Researcher: An arginine stands out on the helical face of this Streptomyces tetratricopeptide repeat protein, a positive charge in a site rich in leucine and asparagine.

The target sequence is: AGDLGRAIPLLETTLTQREQILGDTHSNTLISRNNLAFAYQAAGDLERAIPLLETTLTQYEQILGDTHPDTLTSRNNLALAYQAAGDLERAIPLLETTLTQREQILGDTHPHTLTSRNNLVAARKTASAVQQPGTAISATAPDHKPPQTPPEQPV

The starting minibinder, 87 residues long, is: DREITDEELETFFIELIIYRALKLGGEDSKSIFLKLFAQKSSLTEEEKEFLKSIKQEYLDSGDDQEEIFKKYEEEFSKFLAKVASRQ

Predicted starting complex, target first:
């Protein structure tokens, strides 16, 4: 509410200035876009958050690669935003990729991998219920794992 | 080397707490951000000068902002833990 109402305008101004001065692909511009997307998502403004999250993920994939922790965090955040928006057709592939990456990096029995698996299962059940409306399924549990801190590669 | 305005310092603090929230929290990221941001007005003058000195180094260095946050990550962790402990 009031907290985000102060933070969002400041982050919008910063992004606009960096886009204008530094360009769309500059690392500080990417940081600003990610920060603003986080603030919009925290405020529940998915219509504004999703385009920024899409851009952020694409740029992290290109610059850092598919398996970098910042890319995984960005992919997870976009999937959660799509899911919150009810766009399961877009959310599920991202949840699948996130699970595969966490299995590879953390192993099958790691709690964060298990959380990703449960989220994917729940998203699939919700998608099936939408096709058969007589069966309501609760929204998927959010990923309780914090985004992994990149060990050494900030942007 | 121009003066860092209050708005620039506030923005730098917001960016730092988002950086920290994303490193520590998936689902918890929003609550971590809100908890730290609520303490914005309680920063002491010493804490503001700490942030200003690092912001100035960032502006002078030409480094990416996250490189500066990584460089001072231990100091920022202690700073934010102290801020987070306030009522």
């Amino acid at each position: 509410a009031g907290d985000l109402g102060r933070a969002i305008p400041l982050l919008e101004t910063t992004l606009t200035q960096r886009e204008q001065i530094l360009g769309d692909t500059h690392s500080n511009t990417l940081i600003s876009r990610n920060n603003l997307a986080f603030a919009y998502q925290a405020a529940g403004d998915l219509e504004r958050a999703i385009p920024l999250l899409e851009t952020t993920l694409t740029q992290y994939e290109q610059i850092l690669g598919d398996t970098h922790p910042d890319t995984l965090t960005s992919r997870n955040n976009l999937a959660l935003a799509y899911q919150a928006a009810g766009d399961l057709e877009r959310a599920i592939p991202l949840l699948e990729t996130t699970l595969t990456q966490r299995e590879q990096i953390l192993g099958d029995t790691h709690p964060h991998t298990l959380t990703s698996r449960n989220n994917l299962v729940a998203a699939r059940k919700t998608a099936s219920a939408v096709q058969q409306p007589g069966t309501a399924i609760s929204a998927t549990a959010p990923d309780h794992k914090p985004p992994q801190t990149p060990p050494e590669q900030p942007v | 080397d121009r003066e860092i305005t209050d708005e620039e310092l506030e923005t730098f603090f917001i960016e730092l707490i988002i950086y920290r929230a994303l490193k520590l929290g998936g689902e918890d990221s929003k609550s971590i951000f809100l908890k730290l941001f609520a303490q914005k007005s309680s920063l002491t003058e010493e804490e503001k000068e700490f942030l200003k000195s690092i912001k100035q180094e960032y502006l002078d260095s030409g480094d990416d902002q996250e490189e500066i946050f990584k460089k001072y990550e231990e100091e920022f962790s202690k700073f934010l833990a102290k801020v987070a402990s306030r009522q």

Modeller: That arginine is target R18, which meets binder E15 and Q65. The binder's first two helices cover target L4, A7, L10, L11 and F38. All the structures and binding effects we discuss are computed predictions, not measurements. Each variant is built on the template, meaning the best design so far.

Researcher: Binder G26, in a loop, grazes target D143, and K70 in helix 4 has no lasting contact. Does G26I/K70S improve binding?

Modeller: No, predicted binding stays about the same, so the template stands. The pose shifts, with I26 resting on target L80 and binder L34 on target L4. Added contacts evidently need not bring a gain.

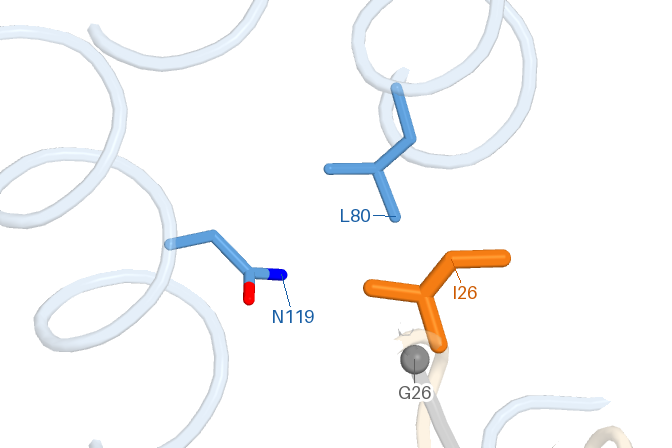
G26I near target L80 and N119, with the old binder laid onto the new pose, the old residue gray, the new orange and the target's residues blue. Each close-up shows one of several predicted models, with close polar atoms joined by dashes; the text counts only contacts that most of the models share.

Researcher: In binder helix 2, L34 brushes target L4, and F37 lies against target D3 and A7. Would L34K/F37Y bind better or worse than the template?

Modeller: Better, by prediction, and both swaps are kept. The pose shifts, Y37 retains the same partners, and K34 lightly touches target L4 and A42. More polar side chains may suit the surroundings of the acidic D3, but neither swap can be credited alone.

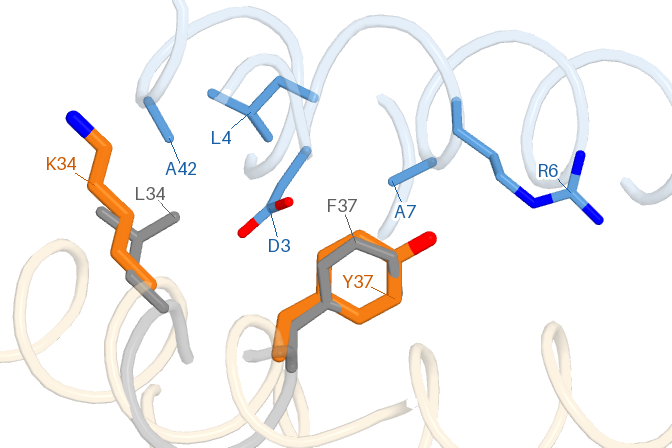
L34K/F37Y with target D3, L4, A7 and A42.

Researcher: In binder helix 1, E10 touches target R6 and L10, forming a salt bridge with R6, while L22 leans on target F38. How does E10Y/L22Y change affinity?

Modeller: It is predicted to lower it, so neither swap stays. Y22 still meets F38, but Y10 keeps only L10. Although binder Y37 gains a hydrogen bond to the backbone of target D3, the lost charge pair probably costs more. Y22 could share the blame.

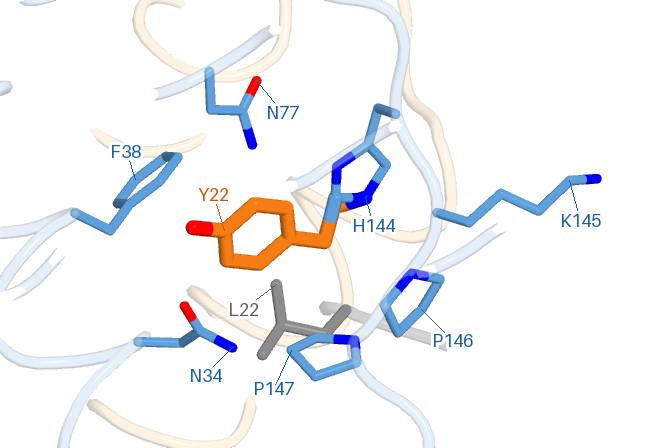
L22Y with target N34, F38 and N77.

Researcher: Binder R20 in helix 1 has no stable partner. Q65 in helix 4 hydrogen-bonds to target R18 and, through its backbone, to target N28. How does R20Y/Q65L compare with the template?

Modeller: It matches it closely in predicted affinity and is not adopted. Y20 finds no partner either. L65 keeps the backbone bond, loses the bond to R18 and settles against target I31, so nonpolar contact may offset the polar loss.

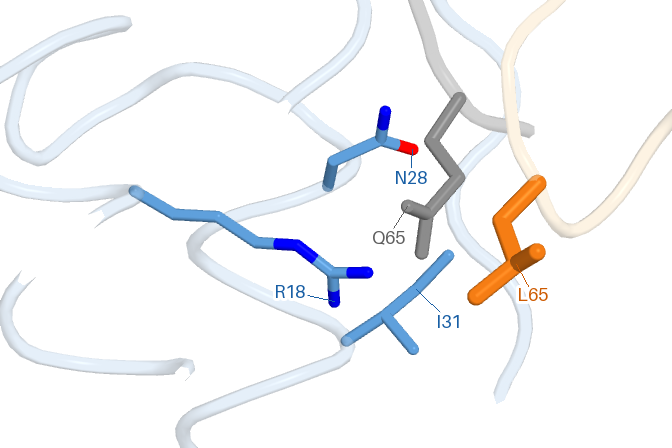
Q65L with target R18, N28 and I31.

Researcher: Binder L22 rests against target F38. If L22Q were the only difference, would binding remain the same?

Modeller: No, it is predicted to increase, and Q22 joins the template. Glutamine still lies against F38 and adds a hydrogen bond to target N34. Its methylenes seem to serve the aromatic neighbour while its amide serves the polar one, which leucine cannot do.

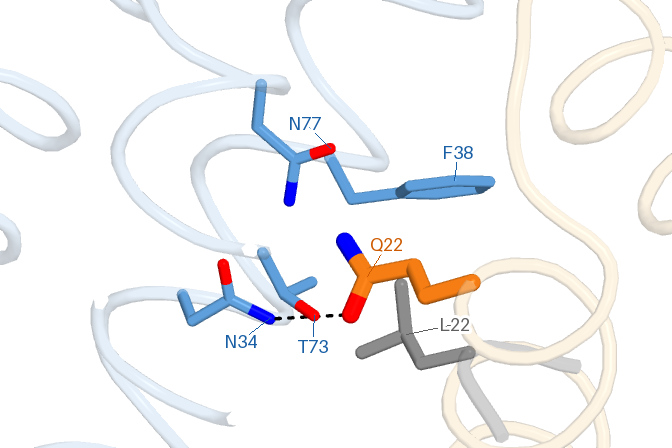
L22Q with target N34, F38, T73 and N77.

Researcher: In binder helix 2, F33 touches target L4 and F38, and K34 now sits against target A42 and bonds to its backbone. Might F33W/K34L bind more poorly?

Modeller: Yes, poorer binding is expected, and the template is unchanged. W33 adds target A7, A39 and A42 to its partners. L34 meets target L4 but gives up the backbone bond, and binder K30 leaves target Q41. The lost bond or the bulkier ring could outweigh the wider coverage.

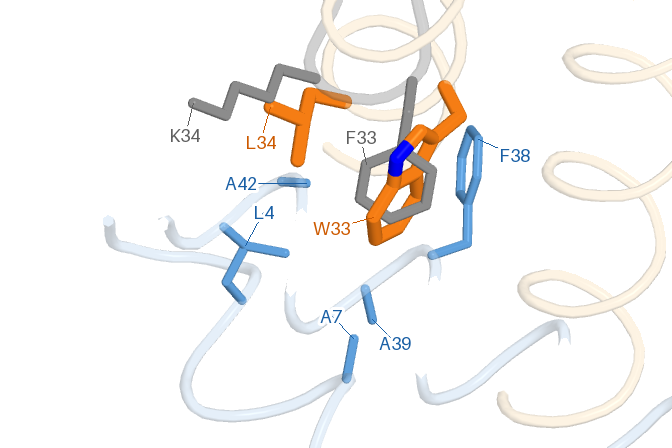
F33W/K34L with target L4, A7, F38, A39 and A42.

Researcher: Binder E7 in helix 1 lies on target L10, while E74 in helix 4 makes no regular contact. Does E7F/E74K strengthen binding?

Modeller: No, predicted binding is far worse, and both swaps are dropped. F7 still touches L10 and K74 remains unpartnered, so the contacts do not explain the loss. The pair does make the binder less negative, which might matter near the target's arginines.

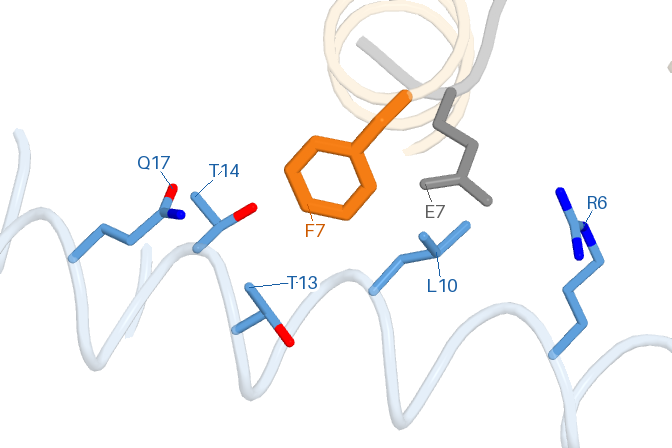
E7F with target R6, L10, T13, T14 and Q17.

Researcher: Binder I18 in helix 1 nestles against target N35 and F38, and A38 in helix 2 skims target D3. Would I18W/A38I bind better or worse?

Modeller: Much worse, by prediction, so it is set aside. No reliable pose emerges from which to read contacts. Tryptophan may be too large for the space isoleucine fills, though this pair cannot separate the two swaps.

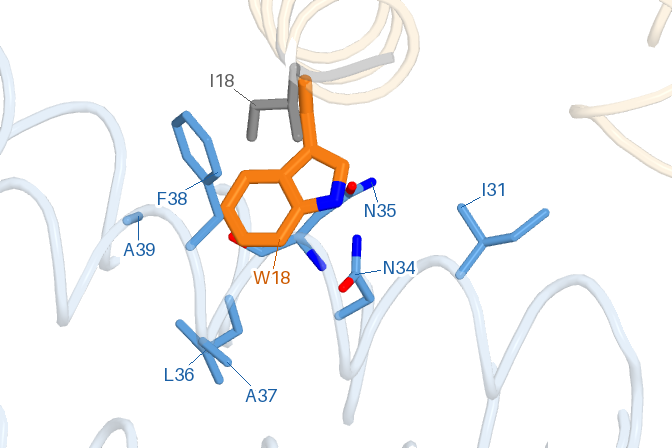
I18W laid onto the template's pose, with target I31, N34, N35 and F38.

Researcher: Binder E15 in helix 1 forms a salt bridge with target R18. What does E15Q do to affinity?

Modeller: It sharply lowers the predicted affinity, and E15 stays. The binder can no longer be placed with confidence. Glutamine is nearly the same size as glutamate but neutral, which suggests that the negative charge is what matters opposite R18.

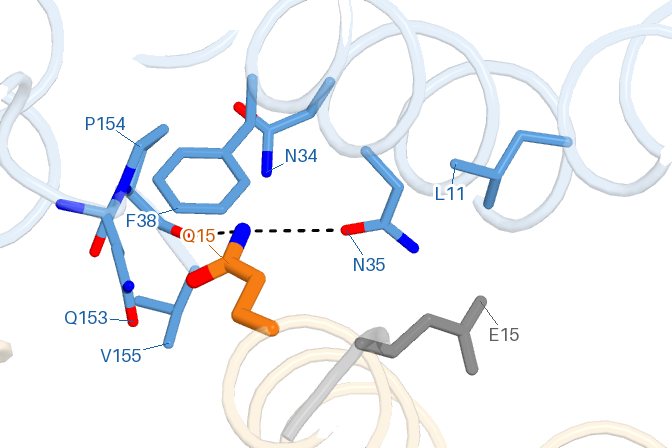
E15Q with target L11, N34, N35 and F38.

Researcher: Binder F33 contacts target L4 and F38, and E66 in helix 4 only grazes target I31. How does F33W/E66T compare with the template?

Modeller: It falls short in the predictions and is not kept. W33 adds target A7, while T66 still hardly reaches I31. Binder K30 loses target F38 and A42, and K34 loses its bond to the A42 backbone. Both W33 variants fare worse, hinting that the larger ring unsettles its neighbours, though neither isolates it.

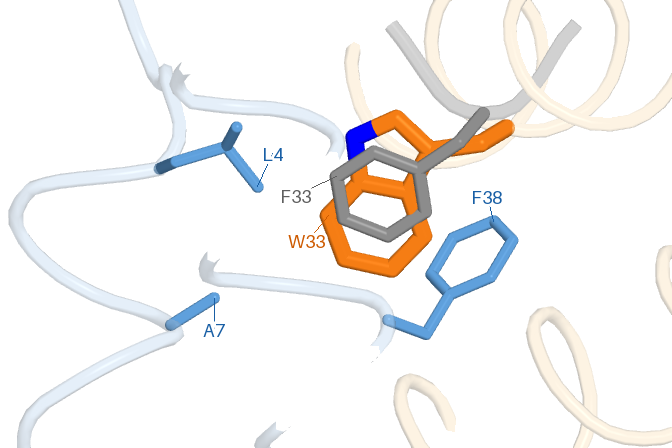
F33W with target L4, A7 and F38.

Researcher: Binder L24, in the loop after helix 1, has no consistent target contact. With L24A alone, would binding remain the same?

Modeller: Yes, modelled binding is about the same, and the template keeps L24. A24 is also unpartnered, although the pose shifts and binder K34 no longer rests on target A42. The leucine appears to contribute little in this template.

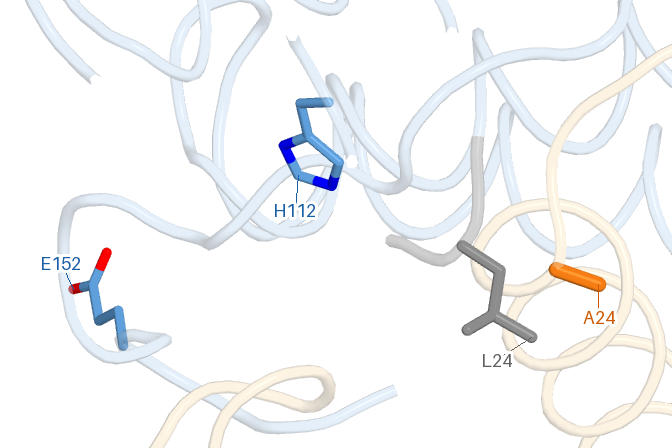
L24A with target H112 and E152.

Researcher: Binder K30 in helix 2 lies along target F38, Q41 and A42, and E66 brushes target I31. Might K30V/E66N bind more poorly?

Modeller: No, it is expected to bind better, and both swaps carry forward. V30 keeps F38 and A42, N66 sits more fully against I31, and binder E27 gains a hydrogen bond to target Q83. Compact valine may suit that nonpolar patch, and N66 removes a charge that lies near target D70 in the starting design. Either could account for the gain.

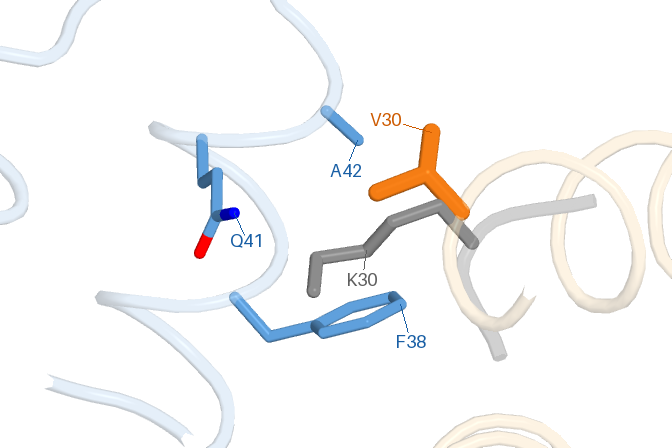
K30V with target F38, Q41 and A42.

Researcher: Binder I18 still sits against target N35 and F38. Does I18Y make it bind better?

Modeller: No, computed binding is far worse, so I18 remains. Y18 has the same partners, but the pose shifts. Binder I14 gains target L10, while binder Q22 loses its bond to target N34, E27 its bond to target Q83, and F33 its contact with F38. As with tryptophan, a large ring here probably disrupts the surrounding fit.

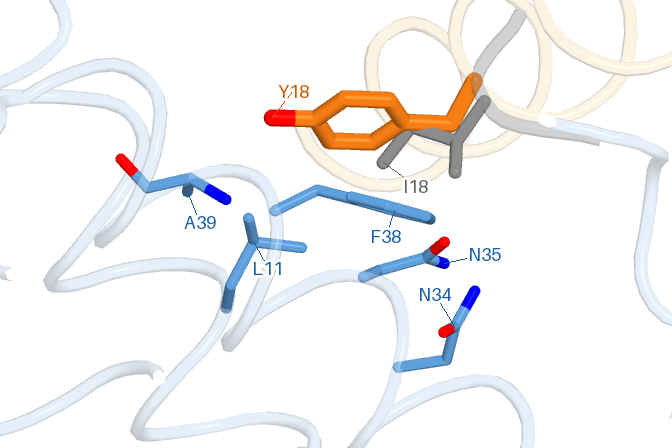
I18Y with target L11, N34, N35, F38 and A39.

Researcher: Binder Q56 in helix 3 makes no sustained contact with the target. Would Q56R bind better or worse than the template?

Modeller: Better, according to the prediction, and R56 is kept. It makes no sustained contact either, so the interface offers no direct explanation. An effect on the binder's own helix or overall charge is possible.

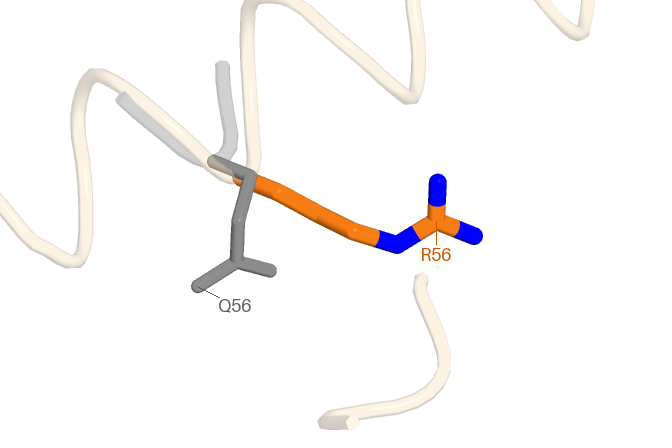
Q56R, with no target residue close enough to be drawn.

Researcher: Binder Y58 in helix 3 hydrogen-bonds to target R18 and N28, and D63 in the following loop just reaches N28. How does Y58V/D63L change affinity?

Modeller: The predictions say it lowers it, and the template stands. V58 has no stable contact, L63 only skims N28, and binder K55 ends up near the like-charged R18. Binder L24, G25 and E27 also lose contacts with target P111, N119 and Q83, respectively. Losing tyrosine's reach and hydroxyl is a likely cause, though D63L may contribute.

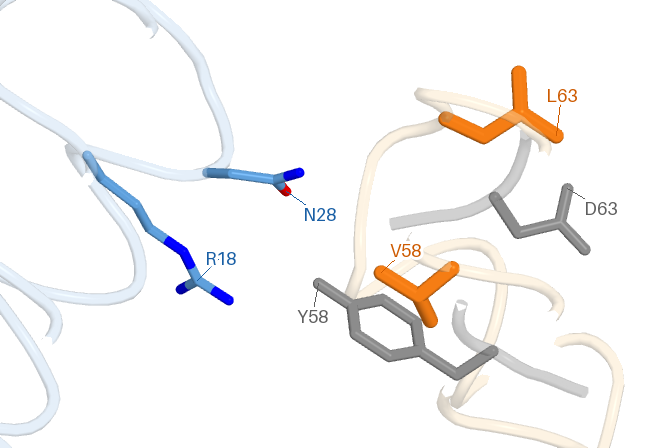
Y58V/D63L with target R18 and N28.

Researcher: Binder E15 pairs with target R18, while I32 in helix 2 has no regular partner. How does E15Y/I32T compare with the template?

Modeller: Its predicted affinity falls short, so neither swap is retained. Y15 lies against target L11, I31, S32 and N35 and hydrogen-bonds to S32, while binder T32 stays unpartnered. Those contacts may partly repay the missing salt bridge, which would fit a smaller loss than with E15Q.

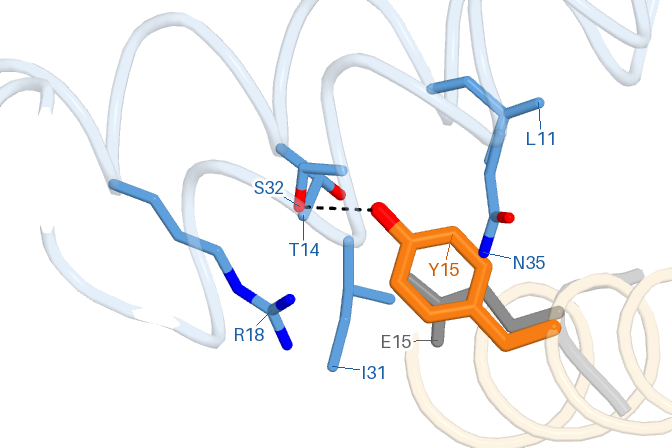
E15Y with target L11, R18, I31, S32 and N35.

Researcher: Which design is best overall?

Modeller: The one carrying L22Q/K30V/L34K/F37Y/Q56R/E66N. It is predicted to bind far better than the start, with a confidently modelled interface.

Its sequence is: DREITDEELETFFIELIIYRAQKLGGEDSVSIFKKLYAQKSSLTEEEKEFLKSIKREYLDSGDDQNEIFKKYEEEFSKFLAKVASRQ

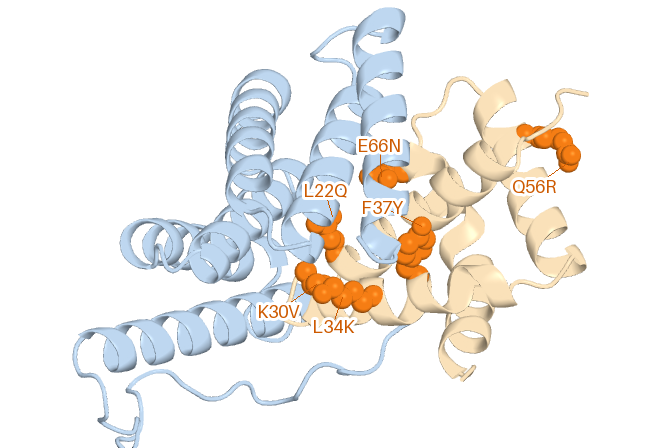
The whole final complex, with the target pale blue, the binder pale orange and side chains that differ from the start as orange spheres.

Researcher: What does this target want from a binder?

Modeller: The predictions favor glutamates at binder positions 15 and, less certainly, 10, facing target R18 and R6, with Y58 bonding to target R18 and N28. Around target F38, they favor a moderate aliphatic side chain at binder position 18, phenylalanine at 33, and a glutamine at 22 that also reaches target N34. Binder I14 covers target A7 and L11, though no swap tests it. Binder V30 with N66, and K34 with Y37, are favored as pairs, while R56 helps for no visible reason.

They disfavor neutralizing binder position 15 or putting a large ring at 18. Paired swaps also caution against tryptophan at 33, shortening Y58, and E7F/E74K. Overall, the predictions reward matched charges and a snug fit more than added bulk.